# Editing a minibinder against glucose-6-phosphate isomerase

Target, glucose-6-phosphate isomerase from Bacillota: MNEKIEAGFFTVFNRQENILENYDHYEERKLSDMHRYFAAEDIRQQMALANNEVIYRVYKKTAPLIAGELEQAVTVINPGQVNGEFFMTKGHYHINEKCSEVFFTLKGEGLLLLQKGQETKWLEMKPDVITYIPAGWGHRTINTSLSEPFVFIAFWPANAGHNYQKSLDEPFGRRVFFYNGSYIVSKVL

Starting binder, 66 residues: SSELTDEEAEKEVAEVLKDMREALKNASEKQKKHVHIRFSAILLHIASDDPELMEEVIEALEELKQ

The two are predicted to dock like this:
């Protein structure tokens, strides 16, 4: 049975270390964890075998998985690319399609890629920008720098759930590549 | 974020296609797949707002797969 939170608490974003102090759950995704997410799967495998880099880290403060409770996490996406495609999160849909999400960008620059059905949209994320993810939209975050980490904090309903498999079964209709010193958002053939 | 004129987009497509042909010329079969992935993304982006140029890009990409 889930224990509801009965008292206030705080977390602290540590700007020097890019972590959420008082986190209780840690995840990381390495190149080896990203099977079929990047367009050039063979290059991803080669890179993973040569140096299995961390693509991104997540520092999460958990909550009971019941209505009314909120979760929060700091995500740090490292700079890098796979055959020109920027490092990115796996992307997911909420299992509970009534749940939205909010991101606050802390450092670096990136993109939020949003998809619902056949419609794909994107928003730029820069420090101090607060980004709204509407309920029912799948989302993926991309670090559009090859030199600096991209850092944001997310807040979402604890009962939202994460459907990563749907982002593989219904791939995002756009991918984000490096070109001419900037990013491009291209259709998937 | 800058916008290209139709003429500038046509020129850039031609330059990128030239680079793509050069990359394919020396590529192994595995490398050719990667070249197609990367260059297709670039070309489709450049041509995204120009239906006539898009048709040209699609035809060129089909030809280069042979």

The site lay mainly on target strand residues between R174 and K187, bordered by A39, A40, N83, G84 and L189 in loops and by D42 and I43 in a helix. The starting binder met it with its second helix, plus E12 from the first.

All structures and binding effects described here were computed, not measured. Each candidate was compared with the parent, the best design up to that point.

## 1. Positions 12 and 33

The first candidate changed binder E to D at position 12 and K to R at position 33. E12 had hydrogen-bonded to target Y179, while K33 had no steady contact.

Predicted binding was weaker, and the parent stayed. The candidate could not be placed reliably on the target. The shorter aspartate may have fallen short of Y179, but the edits were not separated.

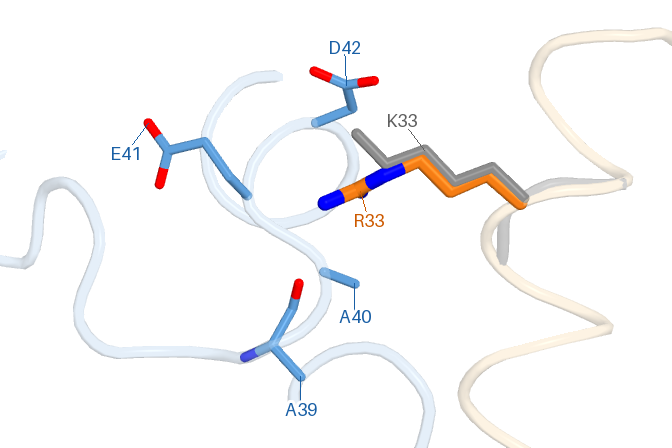
K to R at position 33, overlaid on the parent's pose near target A39, A40, E41 and D42, with the old side chain gray, the new one orange and target residues blue. Each close-up shows one of several predicted models, with close polar atoms joined by dashes; some don't hold up in repeat predictions, and the text doesn't count them.

## 2. Position 38

Binder R38, which lay against target G84 and hydrogen-bonded to the backbone of F178, was changed to Y.

The edit was predicted to be advantageous and was carried forward. Y38 kept both interactions and added contact with target F177, although binder K30 lost touch with target D42. An aromatic ring probably suited the neighboring phenylalanine better than a flexible, charged chain did.

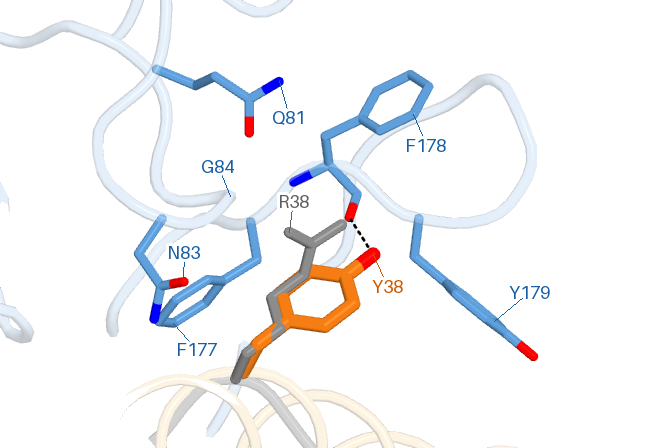
R to Y at position 38, with target N83, G84, F177 and F178.

## 3. Positions 41 and 46

This candidate paired A to R at position 41 with I to V at position 46. Binder A41 had rested on target F177, with a backbone hydrogen bond to S186. I46 had only grazed Y179.

It was expected to be a much weaker binder and was dropped. Its placement was too uncertain to assign contacts. Arginine may have been too large for alanine's space, though this pair alone could not show that.

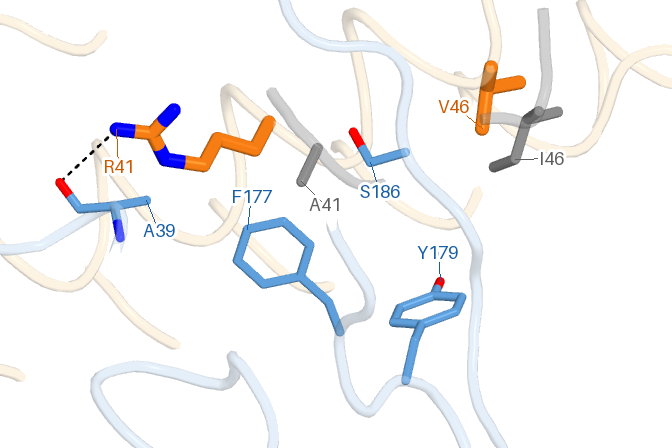
A to R at position 41 and I to V at position 46, with target A39, F177, Y179 and S186.

## 4. Positions 12 and 41

The edits were E to L at position 12 and A to G at position 41. These binder residues had contacted target Y179, and F177 and S186, respectively.

Predicted binding was far weaker, so neither was kept. No dependable binding geometry emerged. Leucine cannot make glutamate's hydrogen bond, while glycine removes a methyl group and tends to loosen helices. Either could have been responsible.

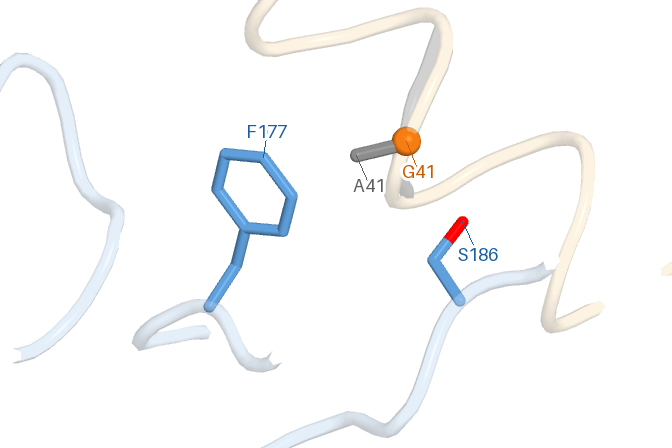
A to G at position 41, overlaid on the parent's pose beside target F177 and S186.

## 5. Position 26

In a binder loop, N was changed to G at position 26. The asparagine had made no lasting target contact.

Predicted binding was essentially unchanged, and the parent was retained. G26 also stayed clear of the target, which likely explained the indifference.

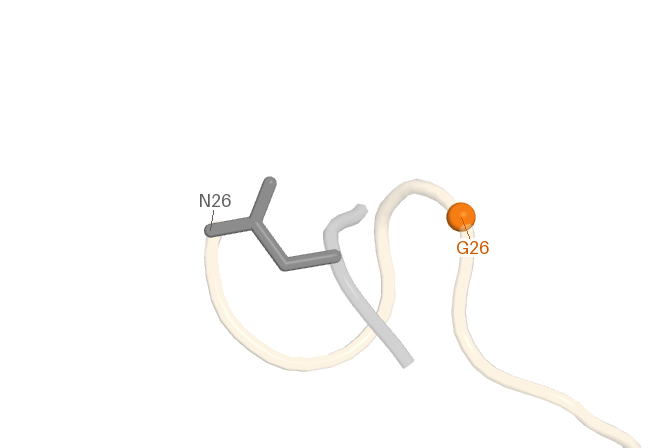
N to G at position 26, with no target residue close enough to draw.

## 6. Positions 44 and 55

This candidate combined L to I at position 44 with E to K at position 55. Binder L44 had touched target L189, while E55, on the third helix, had no steady partner.

It was expected to be a much stronger binder and became the parent. I44 reached target K187 as well as L189, and K55 made no steady contact. Isoleucine may have fitted better beside leucine and the lysine's hydrocarbon stem, but the charge reversal at 55 could also have contributed.

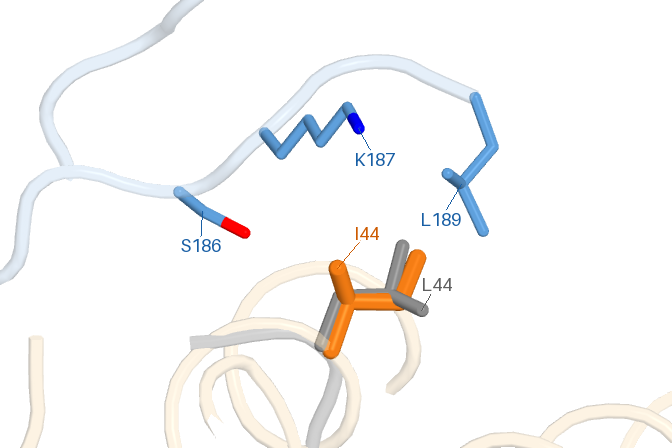
L to I at position 44, with target S186, K187 and L189.

## 7. Position 45

Binder H45 had leaned on target I184. The edit was H to W.

It was expected to help and was adopted. W45 touched target Y179, I184 and S186, suggesting that the larger ring system covered surface that histidine had left open.

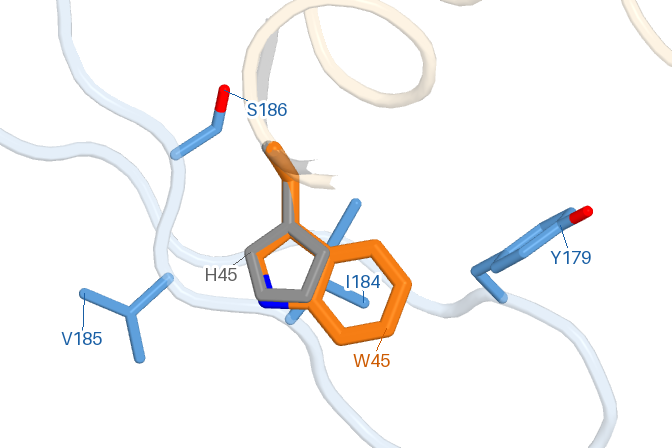
H to W at position 45, with target Y179, I184, V185 and S186.

## 8. Position 37

The edit was I to F at position 37, where the binder had sat against target A39 and A40.

This was predicted to be very damaging, and isoleucine stayed. F37 touched A39 and F177 but no longer A40, and binder W45 lost target S186. The rigid ring probably fitted poorly here and shifted the helix.

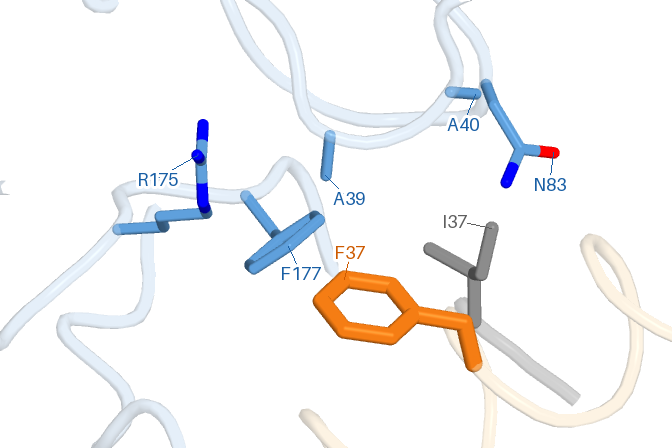
I to F at position 37, with target A39, A40, N83, R175 and F177.

## 9. Position 42

Binder I42, by then in contact with target Y179 and I184, was changed to V.

The edit was predicted to be tolerated but was not carried forward. V42 kept both partners, so the extra carbon of isoleucine seemed dispensable.

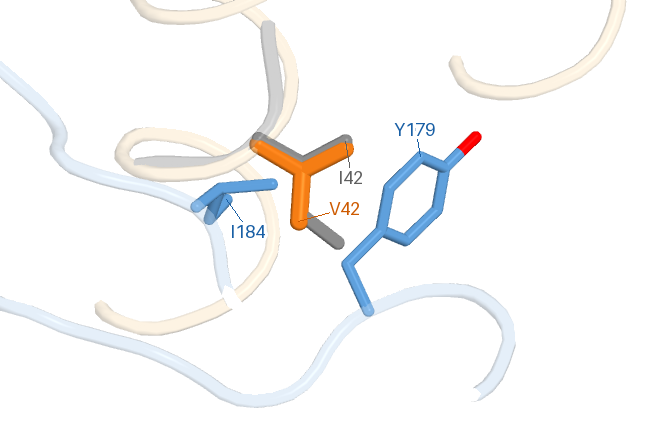
I to V at position 42, with target Y179 and I184.

## 10. Position 33

K to R at position 33 was tried alone. In this parent, binder K33 formed a salt bridge with target D42.

Predicted binding hardly moved, and lysine stayed. R33 preserved the bridge, so either positive side chain appeared to serve. This pointed toward the edit at position 12 as the problem in candidate 1, although the parent had since changed.

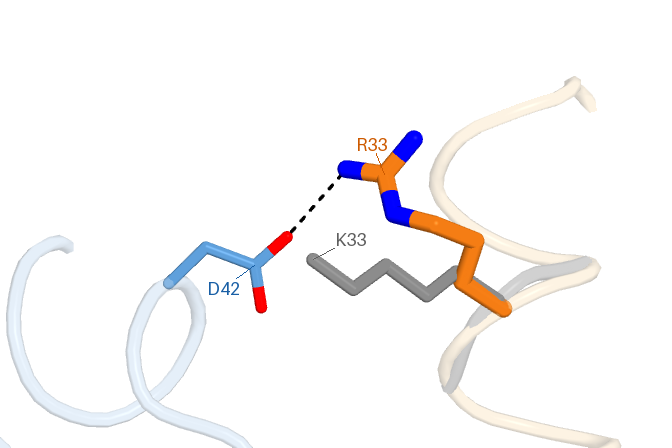
K to R at position 33, with target D42.

## 11. Positions 35 and 48

The candidate carried V to I at position 35 and S to E at position 48. Neither binder residue had been in steady contact with the target.

Predicted binding was stronger, and both edits entered the parent. E48 formed a salt bridge with target R174, while I35 remained off the interface. The charge pair was the likelier cause, but it was not tested alone.

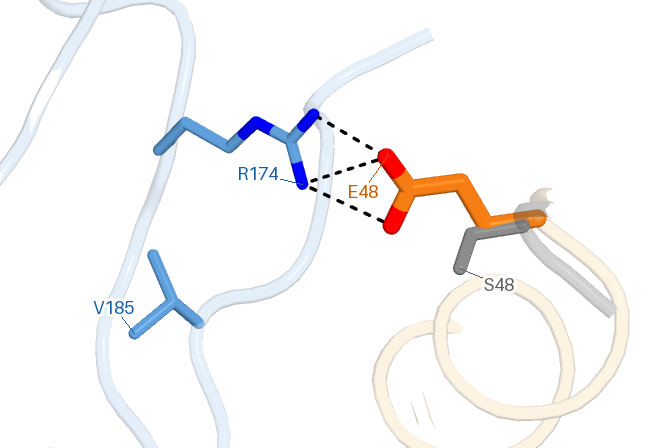
S to E at position 48, with target R174 and V185.

## 12. Position 38

The edit was Y to D at position 38. Binder Y38 had contacted target N83, G84 and F177 and hydrogen-bonded to the F178 backbone.

It was expected to hurt badly and was discarded. D38 merely brushed N83 and F177, and binder K33 lost its salt bridge. New contacts from binder H34 to target D42, including a hydrogen bond, and from I37 to F177 did not compensate. Aspartate was probably too short and polar to fill this space or reach the backbone, as arginine and tyrosine had.

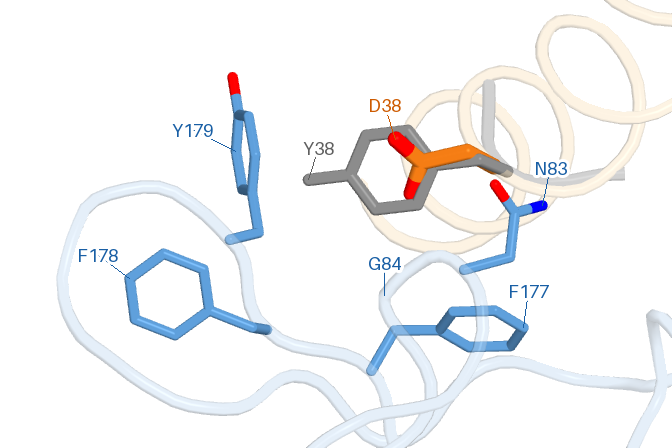
Y to D at position 38, with target N83, G84, F177 and F178.

## 13. Position 46

I to V at position 46 was tested alone. Binder I46 had made only marginal contact with target Y179.

The edit was predicted to be neutral, and the parent stood. V46 lost that contact at no evident cost, making arginine at 41 the likelier problem in candidate 3.

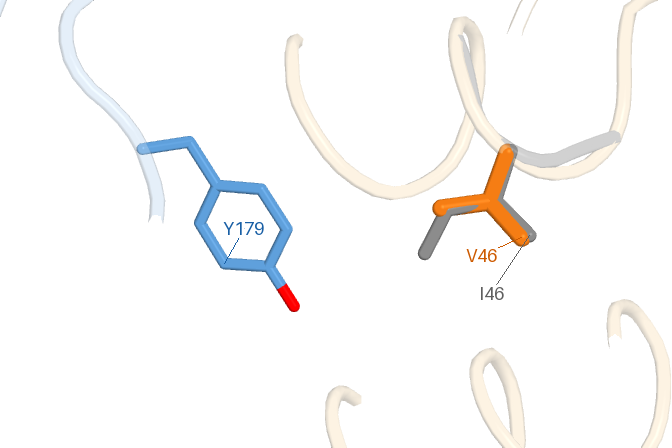
I to V at position 46, with target Y179.

## 14. Position 29

Binder E29, with no steady target partner, was changed to P.

Predicted binding stayed about level, and the edit was not kept. P29 did not engage the target either. Proline disrupts the middle of a helix, but was probably accommodated here near the start of one.

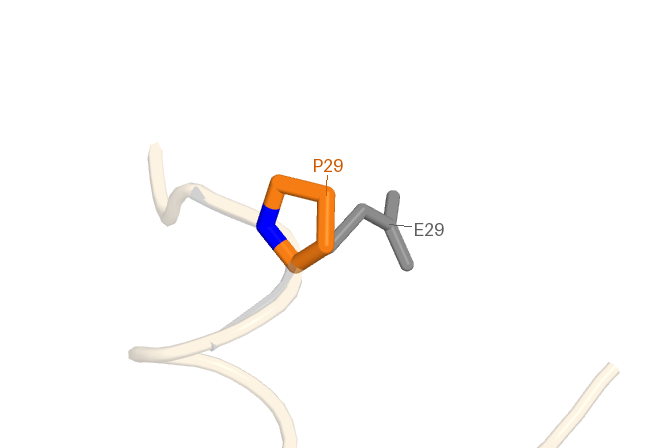
E to P at position 29, with no target residue close enough to draw.

## 15. Positions 34 and 45

The edits were H to Q at position 34 and W to D at position 45. Binder H34 had touched target I43 and made a backbone hydrogen bond to N83. W45 had covered Y179, I184 and S186.

This candidate was expected to be a weaker binder and was set aside. Q34 kept histidine's contacts, whereas D45 retained only I184. Losing the large ring was the likelier cause, consistent with candidate 7, though the edits were not separated.

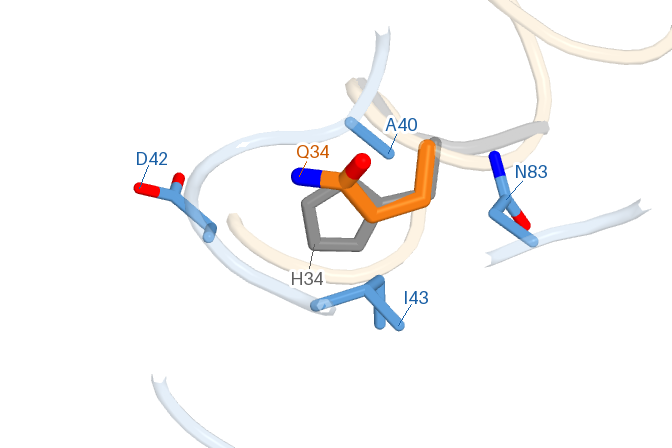
H to Q at position 34, with target A40, D42, I43 and N83.

## The resulting design and what the target favors

The best design was candidate 11: SSELTDEEAEKEVAEVLKDMREALKNASEKQKKHIHIYFSAILIWIAEDDPELMKEVIEALEELKQ

It differed from the start by I35, Y38, I44, W45, E48 and K55. Its predicted binding was far stronger, and its interface was modelled with confidence.

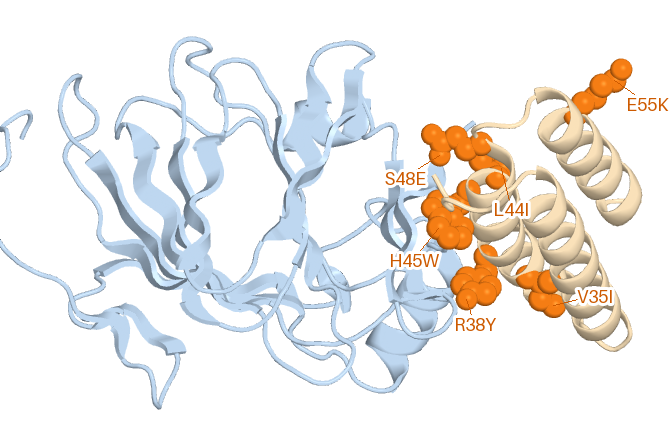
The whole final complex, with the target pale blue, the binder pale orange and side chains that differ from the start as orange spheres.

The predictions favored large aromatics at two binder positions: tyrosine at 38, against target F177 and bonded to the F178 backbone, and tryptophan at 45, across Y179, I184 and S186. Around them they favored compact nonpolar residues: isoleucine at 37 on target A39 and A40, alanine at 41 on F177, and isoleucine or valine at 42 on Y179 and I184. Isoleucine at 44, beside K187 and L189, was favored as part of a pair with K55.

At the polar margins, the favored arrangement had binder lysine or arginine at 33 facing target D42, H34 beside I43 and N83, E12 bonded to Y179 and, on paired evidence, E48 facing R174. The predictions argued clearly against phenylalanine at 37 and aspartate at 38. Less certainly, they argued against aspartate at 45 and against replacing E12 or A41.